A surface rich in glutamate and built largely from loops poses an awkward problem for a binder. Its charged and polar groups are already comfortable in water, and only a little hydrophobic surface lies between them. Such is the site on our target, a nuclease from Hyellaceae, and facing it is a helical minibinder of 78 residues. Every structure and outcome here is computed by a model, with no binding measured in the lab.

Target sequence: MNNPDQKLIEQLELATKDLLWLSETEYPMQVVYWQDENNFTQETLLQQHNYSPDTKITTKEFAAFFTAATKQETWHNEAEQAQVKKYQALVNLMTENLTNIKVYLLGEIEIVAYILGTTQHKAIAGVTTQIVAT

Starting binder: SRFLRRLLRFLEELNKRKTAEYKAVEERADRIEAEAAGTEEGEAVSDAVSMLKYQILMPKRDLYKQIQAVKAEIARLQ

Computed backbone of the complex, before any changes:
Amino acid sequence: MNNPDQKLIEQLELATKDLLWLSETEYPMQVVYWQDENNFTQETLLQQHNYSPDTKITTKEFAAFFTAATKQETWHNEAEQAQVKKYQALVNLMTENLTNIKVYLLGEIEIVAYILGTTQHKAIAGVTTQIVAT
Amino acid sequence: SRFLRRLLRFLEELNKRKTAEYKAVEERADRIEAEAAGTEEGEAVSDAVSMLKYQILMPKRDLYKQIQAVKAEIARLQ
């Protein structure tokens, strides 16, 4: 147990448990962590997901990415209300524990999203999901 | 799997048509929502637009699932 961010990782795992990102698919939110920020590059993400090096990477504001996911709507059923509360809790957890949070969208149509910030121990932490927008 | 590939081409063509249709509906709804923002109607319009977006997404999800299922069956039979 030599990872100084281990408690944060466990909190992120609990906050993302059973949490699905709704697009043309429903895909799990999954925790990601790089203990040394020098091991993270956008190019390694592209290679990891078999994207060409020329693949478009789009950035998005953290709050803007989660606007719909964190908004309660009058037409939501109980399950949808619960999902919104989980997203609100996740966003609060990330805001309280990470700095300089950025959203990276890899590709078009079949998109891998990374929402990443820096921990107080100079690690990169956050969440990833997949999005389909044909 | 001759017939599954024919079905797949049809489903992919259908998906293209539905995507174009749904994007046009979504774009117009977004314009109405943006124009209503800051007015006394803004929240009610935003609520209705969010419901519309959810309703137009569900058939696209169903079609996407059908396409993936047909692709998987083609791969299994190869």
């Amino acid at each position: 147990m030599n990872n100084p961010d281990q408690k944060l990782i466990e909190q992120l795992e609990l906050a993302t448990k059973d949490l699905l990102w709704l697009s043309e698919t429903e895909y799990p939110m999954q925790v990601v962590y790089w203990q040394d920020e020098n091991n993270f590059t956008q190019e390694t993400l592209l290679q990891q997901h078999n994207y060409s090096p020329d693949t478009k990477i789009t950035t998005k504001e953290f709050a803007a990415f989660f606007t719909a996911a964190t908004k309660q709507e009058t037409w939501h059923n109980e399950a949808e209300q619960a999902q919104v509360k989980k997203y609100q809790a996740l966003v609060n957890l990330m805001t309280e524990n990470l700095t300089n949070i950025k959203v990276y969208l890899l590709g078009e149509i079949e998109i891998v999203a990374y929402i990443l910030g820096t921990t107080q121990h100079k690690a990169i932490a956050g969440v990833t999901t997949q999005i389909v927008a044909t | 799997s001759r017939f599954l590939r024919r079905l797949l081409r049809f489903l992919e063509e259908l998906n293209k048509r539905k995507t174009a249709e749904y994007k046009a509906v979504e774009e117009r709804a977004d314009r109405i929502e943006a124009e209503a923002a800051g007015t006394e109607e803004g929240e009610a319009v935003s609520d209705a637009v969010s419901m519309l977006k959810y309703q137009i997404l569900m058939p696209k999800r169903d079609l996407y699932k059908q396409i993936q299922a047909v692709k998987a069956e083609i791969a299994r039979l190869q």

The binder's second helix runs along the site, from the target's K71, E73 and W75, past L22, to E24, E26 and T134. Each step makes replacements in the binder and is compared with the parent sequence, the best design up to that point.

## Step 1: T19 and Y54

What happens with T19->Y and Y54->R?

Result: The pair is predicted to diminish binding. In the parent sequence, T19 on the first helix rests against target T134, while Y54 on the second lies against target L22 and W75 and hydrogen-bonds to E80. Arginine could pair with that glutamate but lacks the aromatic ring. The variant cannot be placed reliably, and either replacement could be responsible.

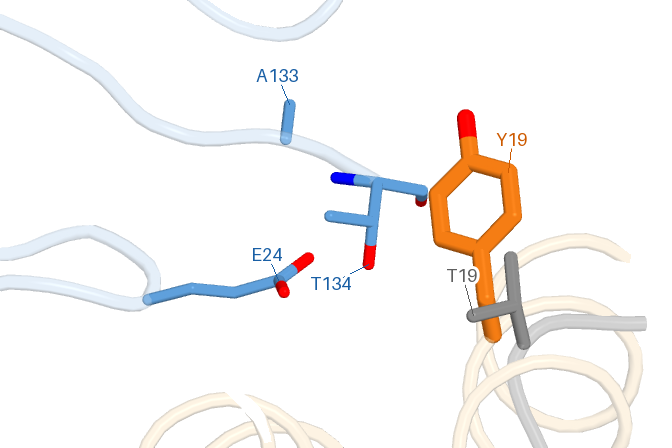
T19->Y laid onto the parent's pose near target E24, A133 and T134, with the old side chain gray, the new one orange and target residues blue. In every panel, a dashed line is a polar contact in that particular model; the text counts only contacts that most of the models share.

## Step 2: D47 and S50

How do D47->K and S50->Y fare?

Result: Predicted binding is greatly diminished. D47 hydrogen-bonds to target T74 but sits close to the like charge of target E73, so lysine looks attractive on paper. S50, however, hydrogen-bonds to target E73 and W75, and tyrosine may be too bulky to do the same. No dependable complex emerges to test that idea.

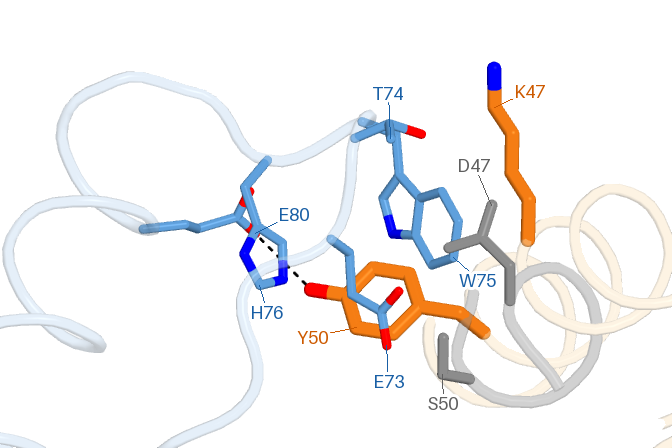
S50->Y and D47->K with target E73, T74, W75, H76 and E80.

## Step 3: D47 and K60

What about D47->E with K60->R, which keeps both charges?

Result: Predicted binding is essentially unchanged, and the parent sequence stays. E47 touches target T74 more extensively but remains near target E73. R60 keeps lysine's salt bridge to target E24 and hydrogen-bonds to the backbone of T134. Binder T19 and K23 gain hydrogen bonds to that same threonine, while S50 loses its bond to target W75. The gains and losses may cancel.

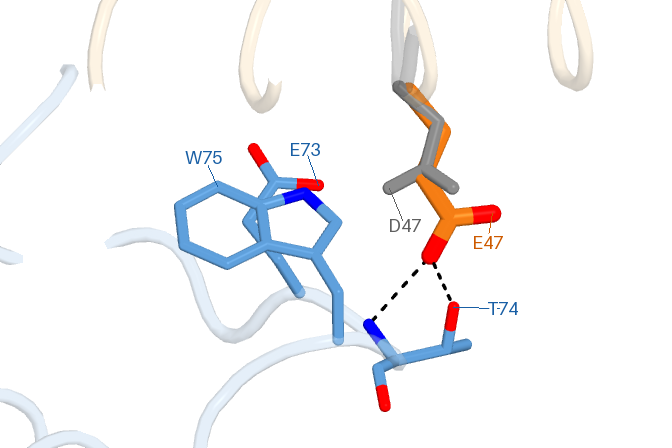
D47->E beside target E73, T74 and W75.

## Step 4: Y54 and R61

Does the binder benefit from Y54->L and R61->W?

Result: These are predicted to diminish binding sharply. R61 lies along target L22, S23 and E24 and forms a salt bridge with target E26. Tryptophan cannot supply that charge, and leucine at 54 cannot hydrogen-bond to target E80. The variant's placement is uncertain, but trading polar partners for hydrophobic bulk is a plausible cost.

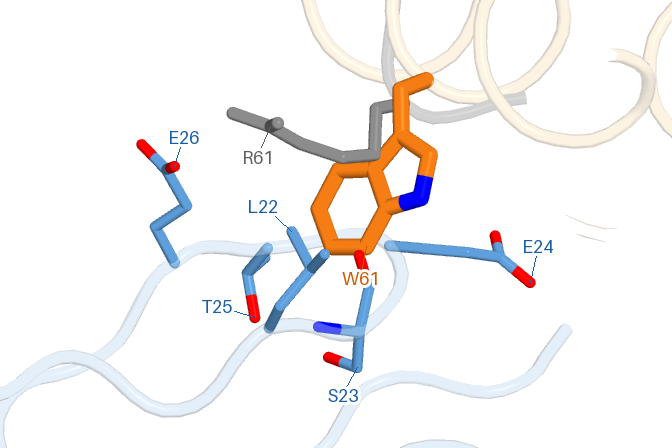
R61->W overlaid on the parent's pose, with target L22, S23, E24, T25 and E26.

## Step 5: S50 and Y54

What follows from S50->D and Y54->Q?

Result: The model predicts diminished binding and settles on no clear arrangement. Aspartate puts a negative charge where serine hydrogen-bonded to target E73, which invites repulsion. Glutamine can still donate a hydrogen bond, but probably covers target L22 and W75 less well than a ring does.

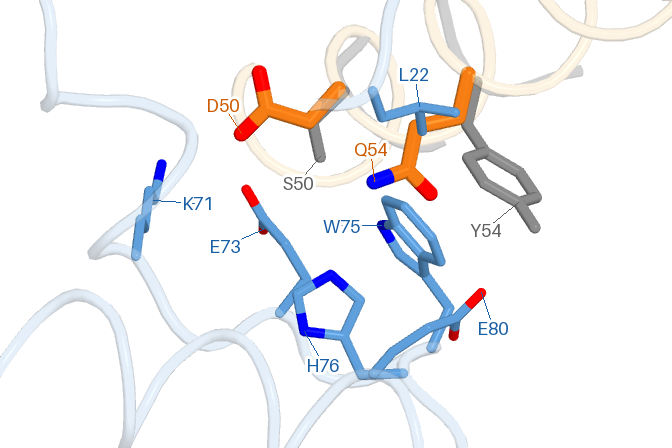
Y54->Q and S50->D superimposed on the parent's pose, near target L22, K71, E73, W75, H76 and E80.

## Step 6: K23, D47, Y54 and L57

How does the set K23->Y, D47->Y, Y54->F and L57->Q compare?

Result: It is predicted to diminish binding substantially. Binder K23 has no lasting contact to lose, but D47 bonds to target T74 and L57 nestles against target L22, S23 and E24. Glutamine makes that spot more polar, and phenylalanine lacks the hydroxyl Y54 offers target E80. Without a trustworthy structure, these effects cannot be separated.

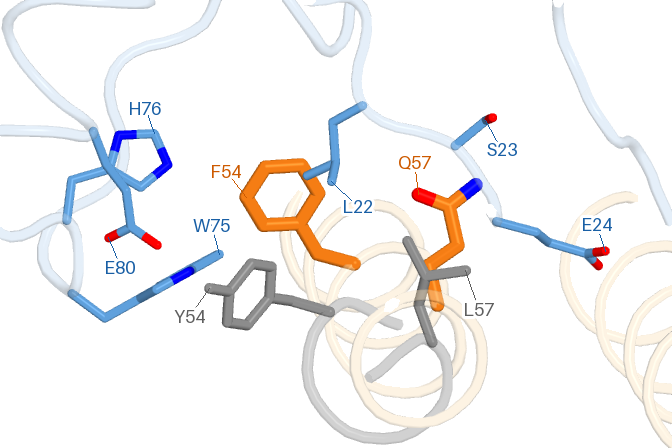
Y54->F and L57->Q among target L22, S23, E24, W75, H76 and E80.

## Step 7: Y54 and L57

And Y54->F paired with L57->A?

Result: Expected binding is strongly diminished, with the binder's position unresolved. The ring at 54 survives, but its hydrogen bond to target E80 cannot, and alanine removes most of the side chain that covered target L22, S23 and E24. The hydroxyl, the leucine or both seem to matter.

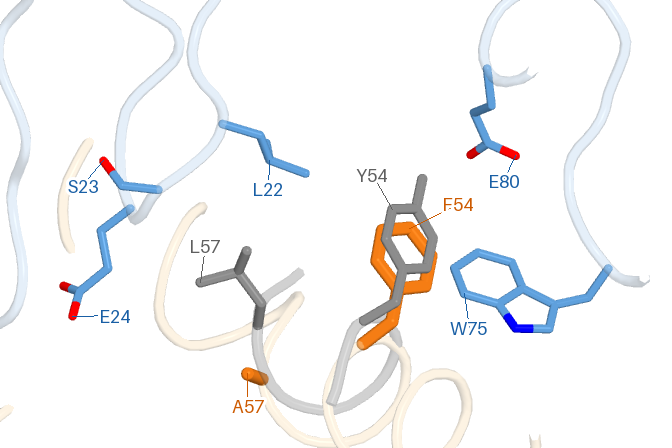
Y54->F and L57->A set onto the parent's pose, with target L22, S23, E24, W75 and E80.

## Step 8: K23, S50, Y54 and R61

What do the aromatic replacements K23->H, S50->H, Y54->W and R61->Y do?

Result: Together they are predicted to diminish binding by a wide margin. Histidine and tryptophan may crowd target W75, which S50 and Y54 both touch, and tyrosine at 61 gives up the salt bridge to target E26. These remain guesses, since no convincing complex is found.

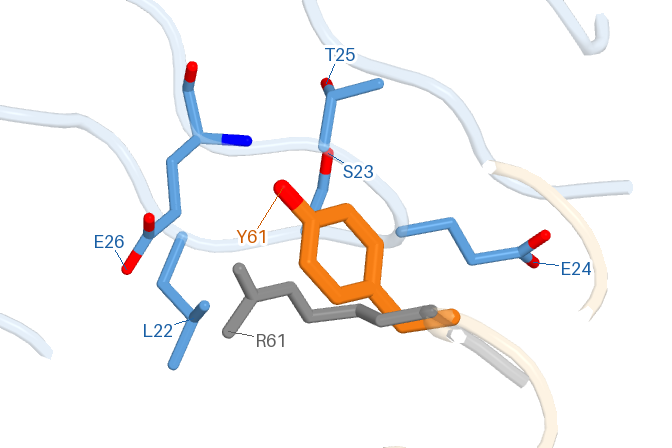
R61->Y placed on the parent's pose beside target L22, S23, E24, T25 and E26.

## Step 9: S46 and S50

What if the charged residues of S46->E and S50->K are introduced?

Result: Binding is predicted to diminish steeply. S46 hydrogen-bonds to target K71 and S50 to target E73, so each new charge is opposite to its neighbour's. Yet the model cannot dock the variant with any certainty. Long side chains may fit poorly where serines reach their partners, or the new pair may attract each other instead.

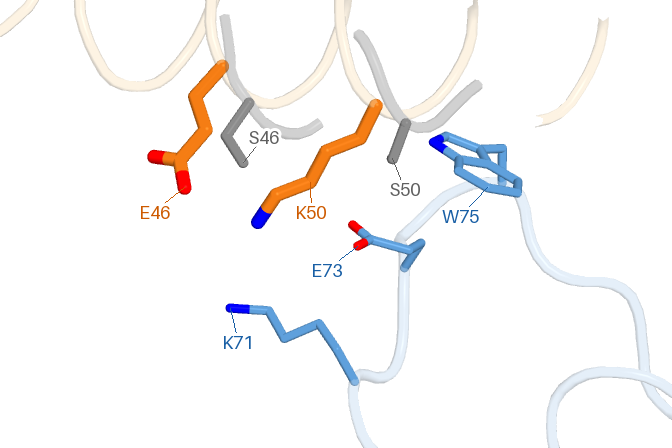
S50->K and S46->E with target K71, E73 and W75.

## Step 10: N15 and Y54

Where do N15->A and Y54->E lead?

Result: They greatly diminish predicted binding and leave the pose in doubt. Alanine cannot keep the hydrogen bond from N15, on the first helix, to target T134. Glutamate at 54 removes the ring and brings a negative charge toward target E80, probably an unfavorable pairing.

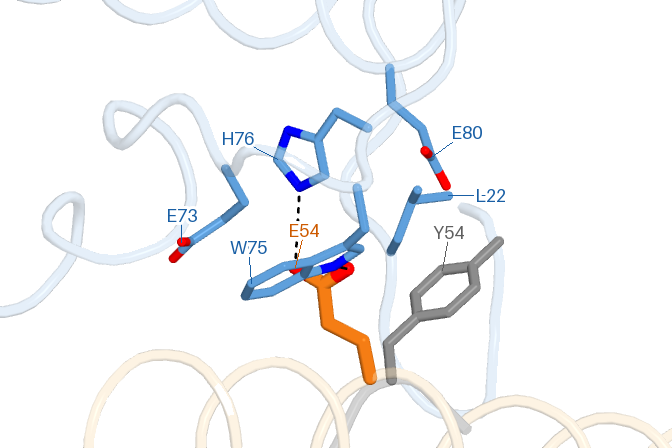
Y54->E near target L22, E73, W75, H76 and E80.

## Step 11: N15 and Y54

Do N15->Y and Y54->S behave differently?

Result: This pair is also predicted to diminish binding heavily, with no reliable structure. Serine retains a hydroxyl but is probably too short to reach target E80 or cover L22 and W75. Tyrosine at 15 may also disturb the bond to target T134, so position 54 cannot take all the blame.

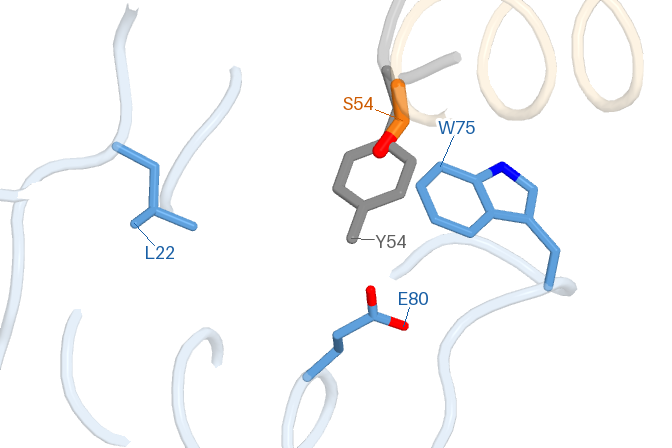
Y54->S with target L22, W75 and E80.

## Step 12: K60 and Y64

What is the effect of K60->F and Y64->F?

Result: Computed binding is much diminished. K60 forms a salt bridge with target E24 and a hydrogen bond with T134, and phenylalanine can make neither. Y64, which leans on target T25, V132 and T134, loses only its hydroxyl. The lysine is the likelier loss, though the poorly defined complex cannot confirm it.

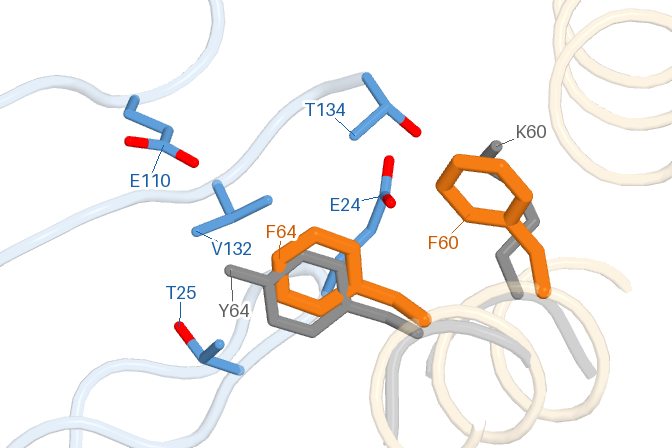
Y64->F and K60->F mapped onto the parent's pose, with target E24, T25, E110, V132 and T134.

## Step 13: D47, L57, M58 and K60

How do D47->L, L57->E, M58->L and K60->R work together?

Result: The combination is predicted to diminish binding severely, and its docking is unsettled. R60 was tolerated in step 3, which points toward the others. Glutamate at 57 brings like charge toward target E24, leucine at 47 cannot hydrogen-bond to target T74 through its side chain, and leucine at 58 reshapes a contact with target L22.

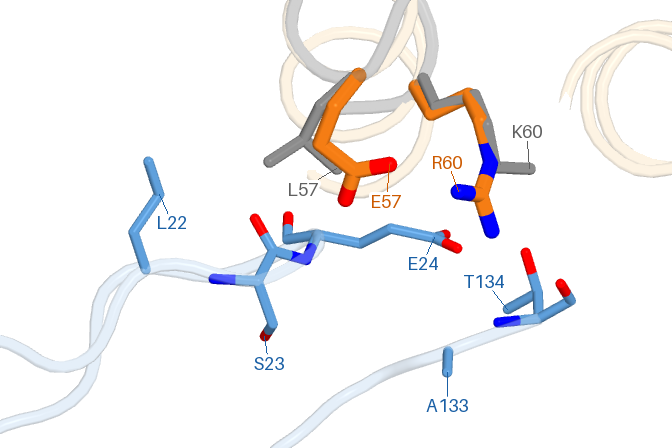
L57->E and K60->R laid over the parent's pose, near target L22, S23, E24, A133 and T134.

## Step 14: T19 and M51

What comes of T19->A and M51->Y?

Result: The pair is predicted to boost binding and becomes the parent sequence. Y51 takes over methionine's contact with target W75, and a flat ring may suit the indole better than a flexible chain. A19 only grazes target T134, while K60 gains a hydrogen bond to that residue's backbone and Y54 loses touch with target L22. The new tyrosine is an appealing explanation, but it is not tested alone.

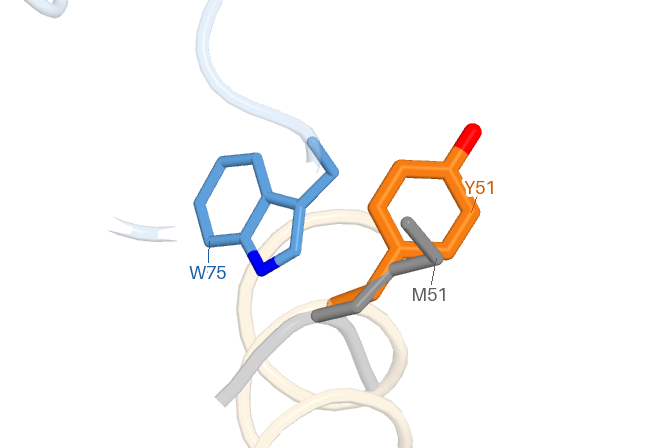
M51->Y next to target W75.

## Step 15: R5 and D47

What changes with R5->Y and D47->S?

Result: Predicted binding gets a boost, and both replacements are carried forward. Position 5 makes no persistent contact before or after. At 47, aspartate's contacts with target T74 go, along with its like charge near target E73. Serine instead hydrogen-bonds to that glutamate and, through its backbone, to target W75.

Binder E43 also gains a salt bridge to target K71, and Y54 returns to target L22, though S50 loses its bond to W75. Swapping repulsion for a hydrogen bond plausibly helps. Lysine, tyrosine and leucine also removed the charge, but they are larger and came with other replacements.

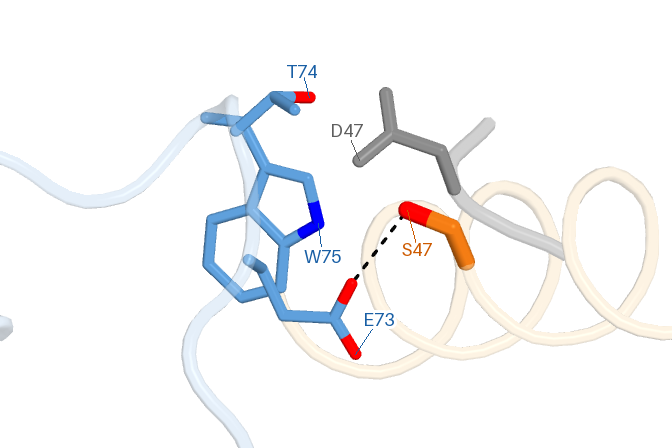
D47->S beside target E73, T74 and W75.

## Step 16: R2, A19, E26 and P59

How does the binder respond to R2->S, A19->T, E26->L and P59->V?

Result: The set is predicted to boost binding, making it the new parent sequence. Binder positions 2, 26 and 59 have no regular contact with the target, and the restored T19 only brushes target T134. Elsewhere, M58 gains contact with target L22 and K60 a hydrogen bond to T134. The E43 salt bridge disappears, as do R61's contact with target S23 and a hydrogen bond from Y64 to target E110.

These shifts do not clearly explain the gain. Removing proline, which lacks a backbone NH, may steady the second helix.

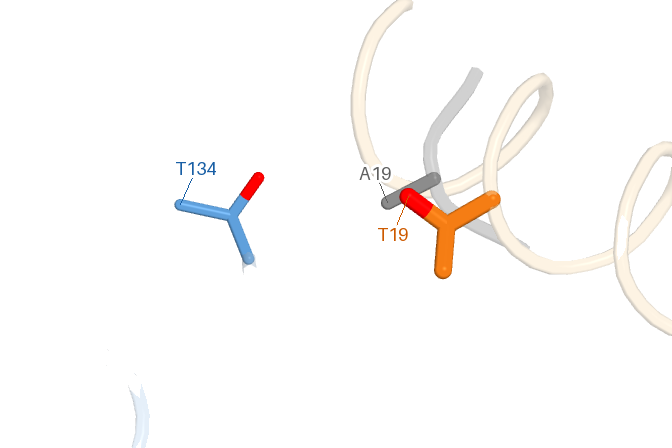
A19->T near target T134.

## Step 17: L57 and R61

What happens when L57->K is combined with R61->I?

Result: This is predicted to diminish binding, so the parent sequence is kept. K57 still touches target L22 and S23 and adds a hydrogen bond to the L22 backbone, but loses leucine's contact with E24. I61 sits against target L22, S23 and E24 without arginine's salt bridge to target E26, and M58 slips off target L22. Positive charge seems more useful at 61, where it has an acidic partner.

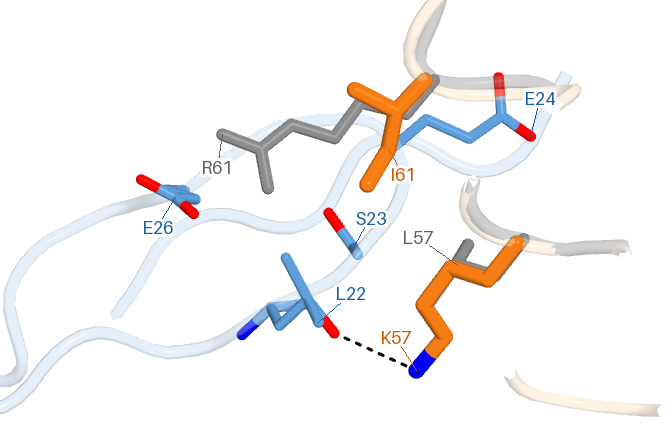
R61->I and L57->K with target L22, S23, E24 and E26.

## Step 18: F10 and E73

Do F10->Y and E73->A, both in the binder, make a difference?

Result: Predicted binding stays about level, and neither is kept. Neither position engages the target consistently, before or after. R61 regains contact with target S23, to no evident benefit.

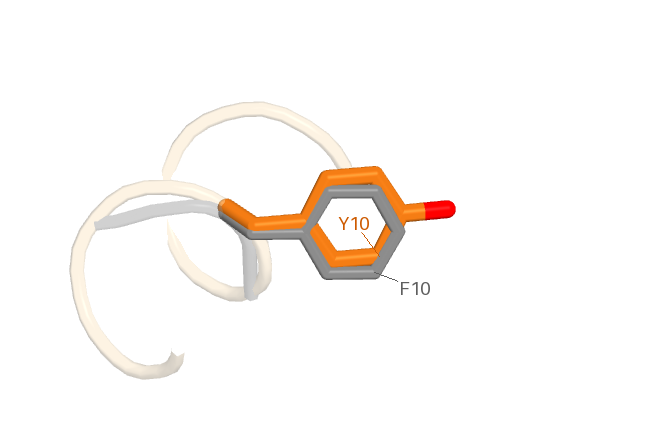
F10->Y, with no target residue close enough to draw.

## What this target wants

The best design comes from step 16. It differs from the start by R2->S, R5->Y, E26->L, D47->S, M51->Y and P59->V, and is predicted to bind far better, with a confidently modelled interface.

Final binder: SSFLYRLLRFLEELNKRKTAEYKAVLERADRIEAEAAGTEEGEAVSSAVSYLKYQILMVKRDLYKQIQAVKAEIARLQ

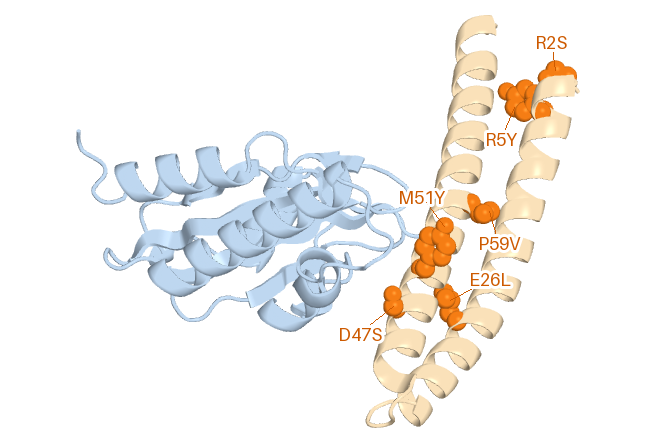
The whole final complex, with the target pale blue, the binder pale orange and side chains that differ from the start as orange spheres.

Because replacements always come in groups, the preferences at single positions are inferences. The predictions favor small hydrogen-bonding residues at binder positions 46, 47 and 50, facing the target loop that holds K71, E73 and W75. They favor tyrosine at 51 against W75, and at 54, where a ring covers target L22 and W75 and a hydroxyl reaches E80. Every variant that replaces Y54 fares worse.

Farther along the helix, the favored design keeps hydrophobic L57 and M58 on target L22, and positive charges at 60 and 61 for target E24 and E26. Binder Y64 lies against target T25, V132 and T134, while N15 hydrogen-bonds to T134 from the first helix.

The predictions argue against bulky or charged side chains at 50, acidic ones at 47, 54 or 57, and trading the salt bridges at 60 and 61 for hydrophobic bulk.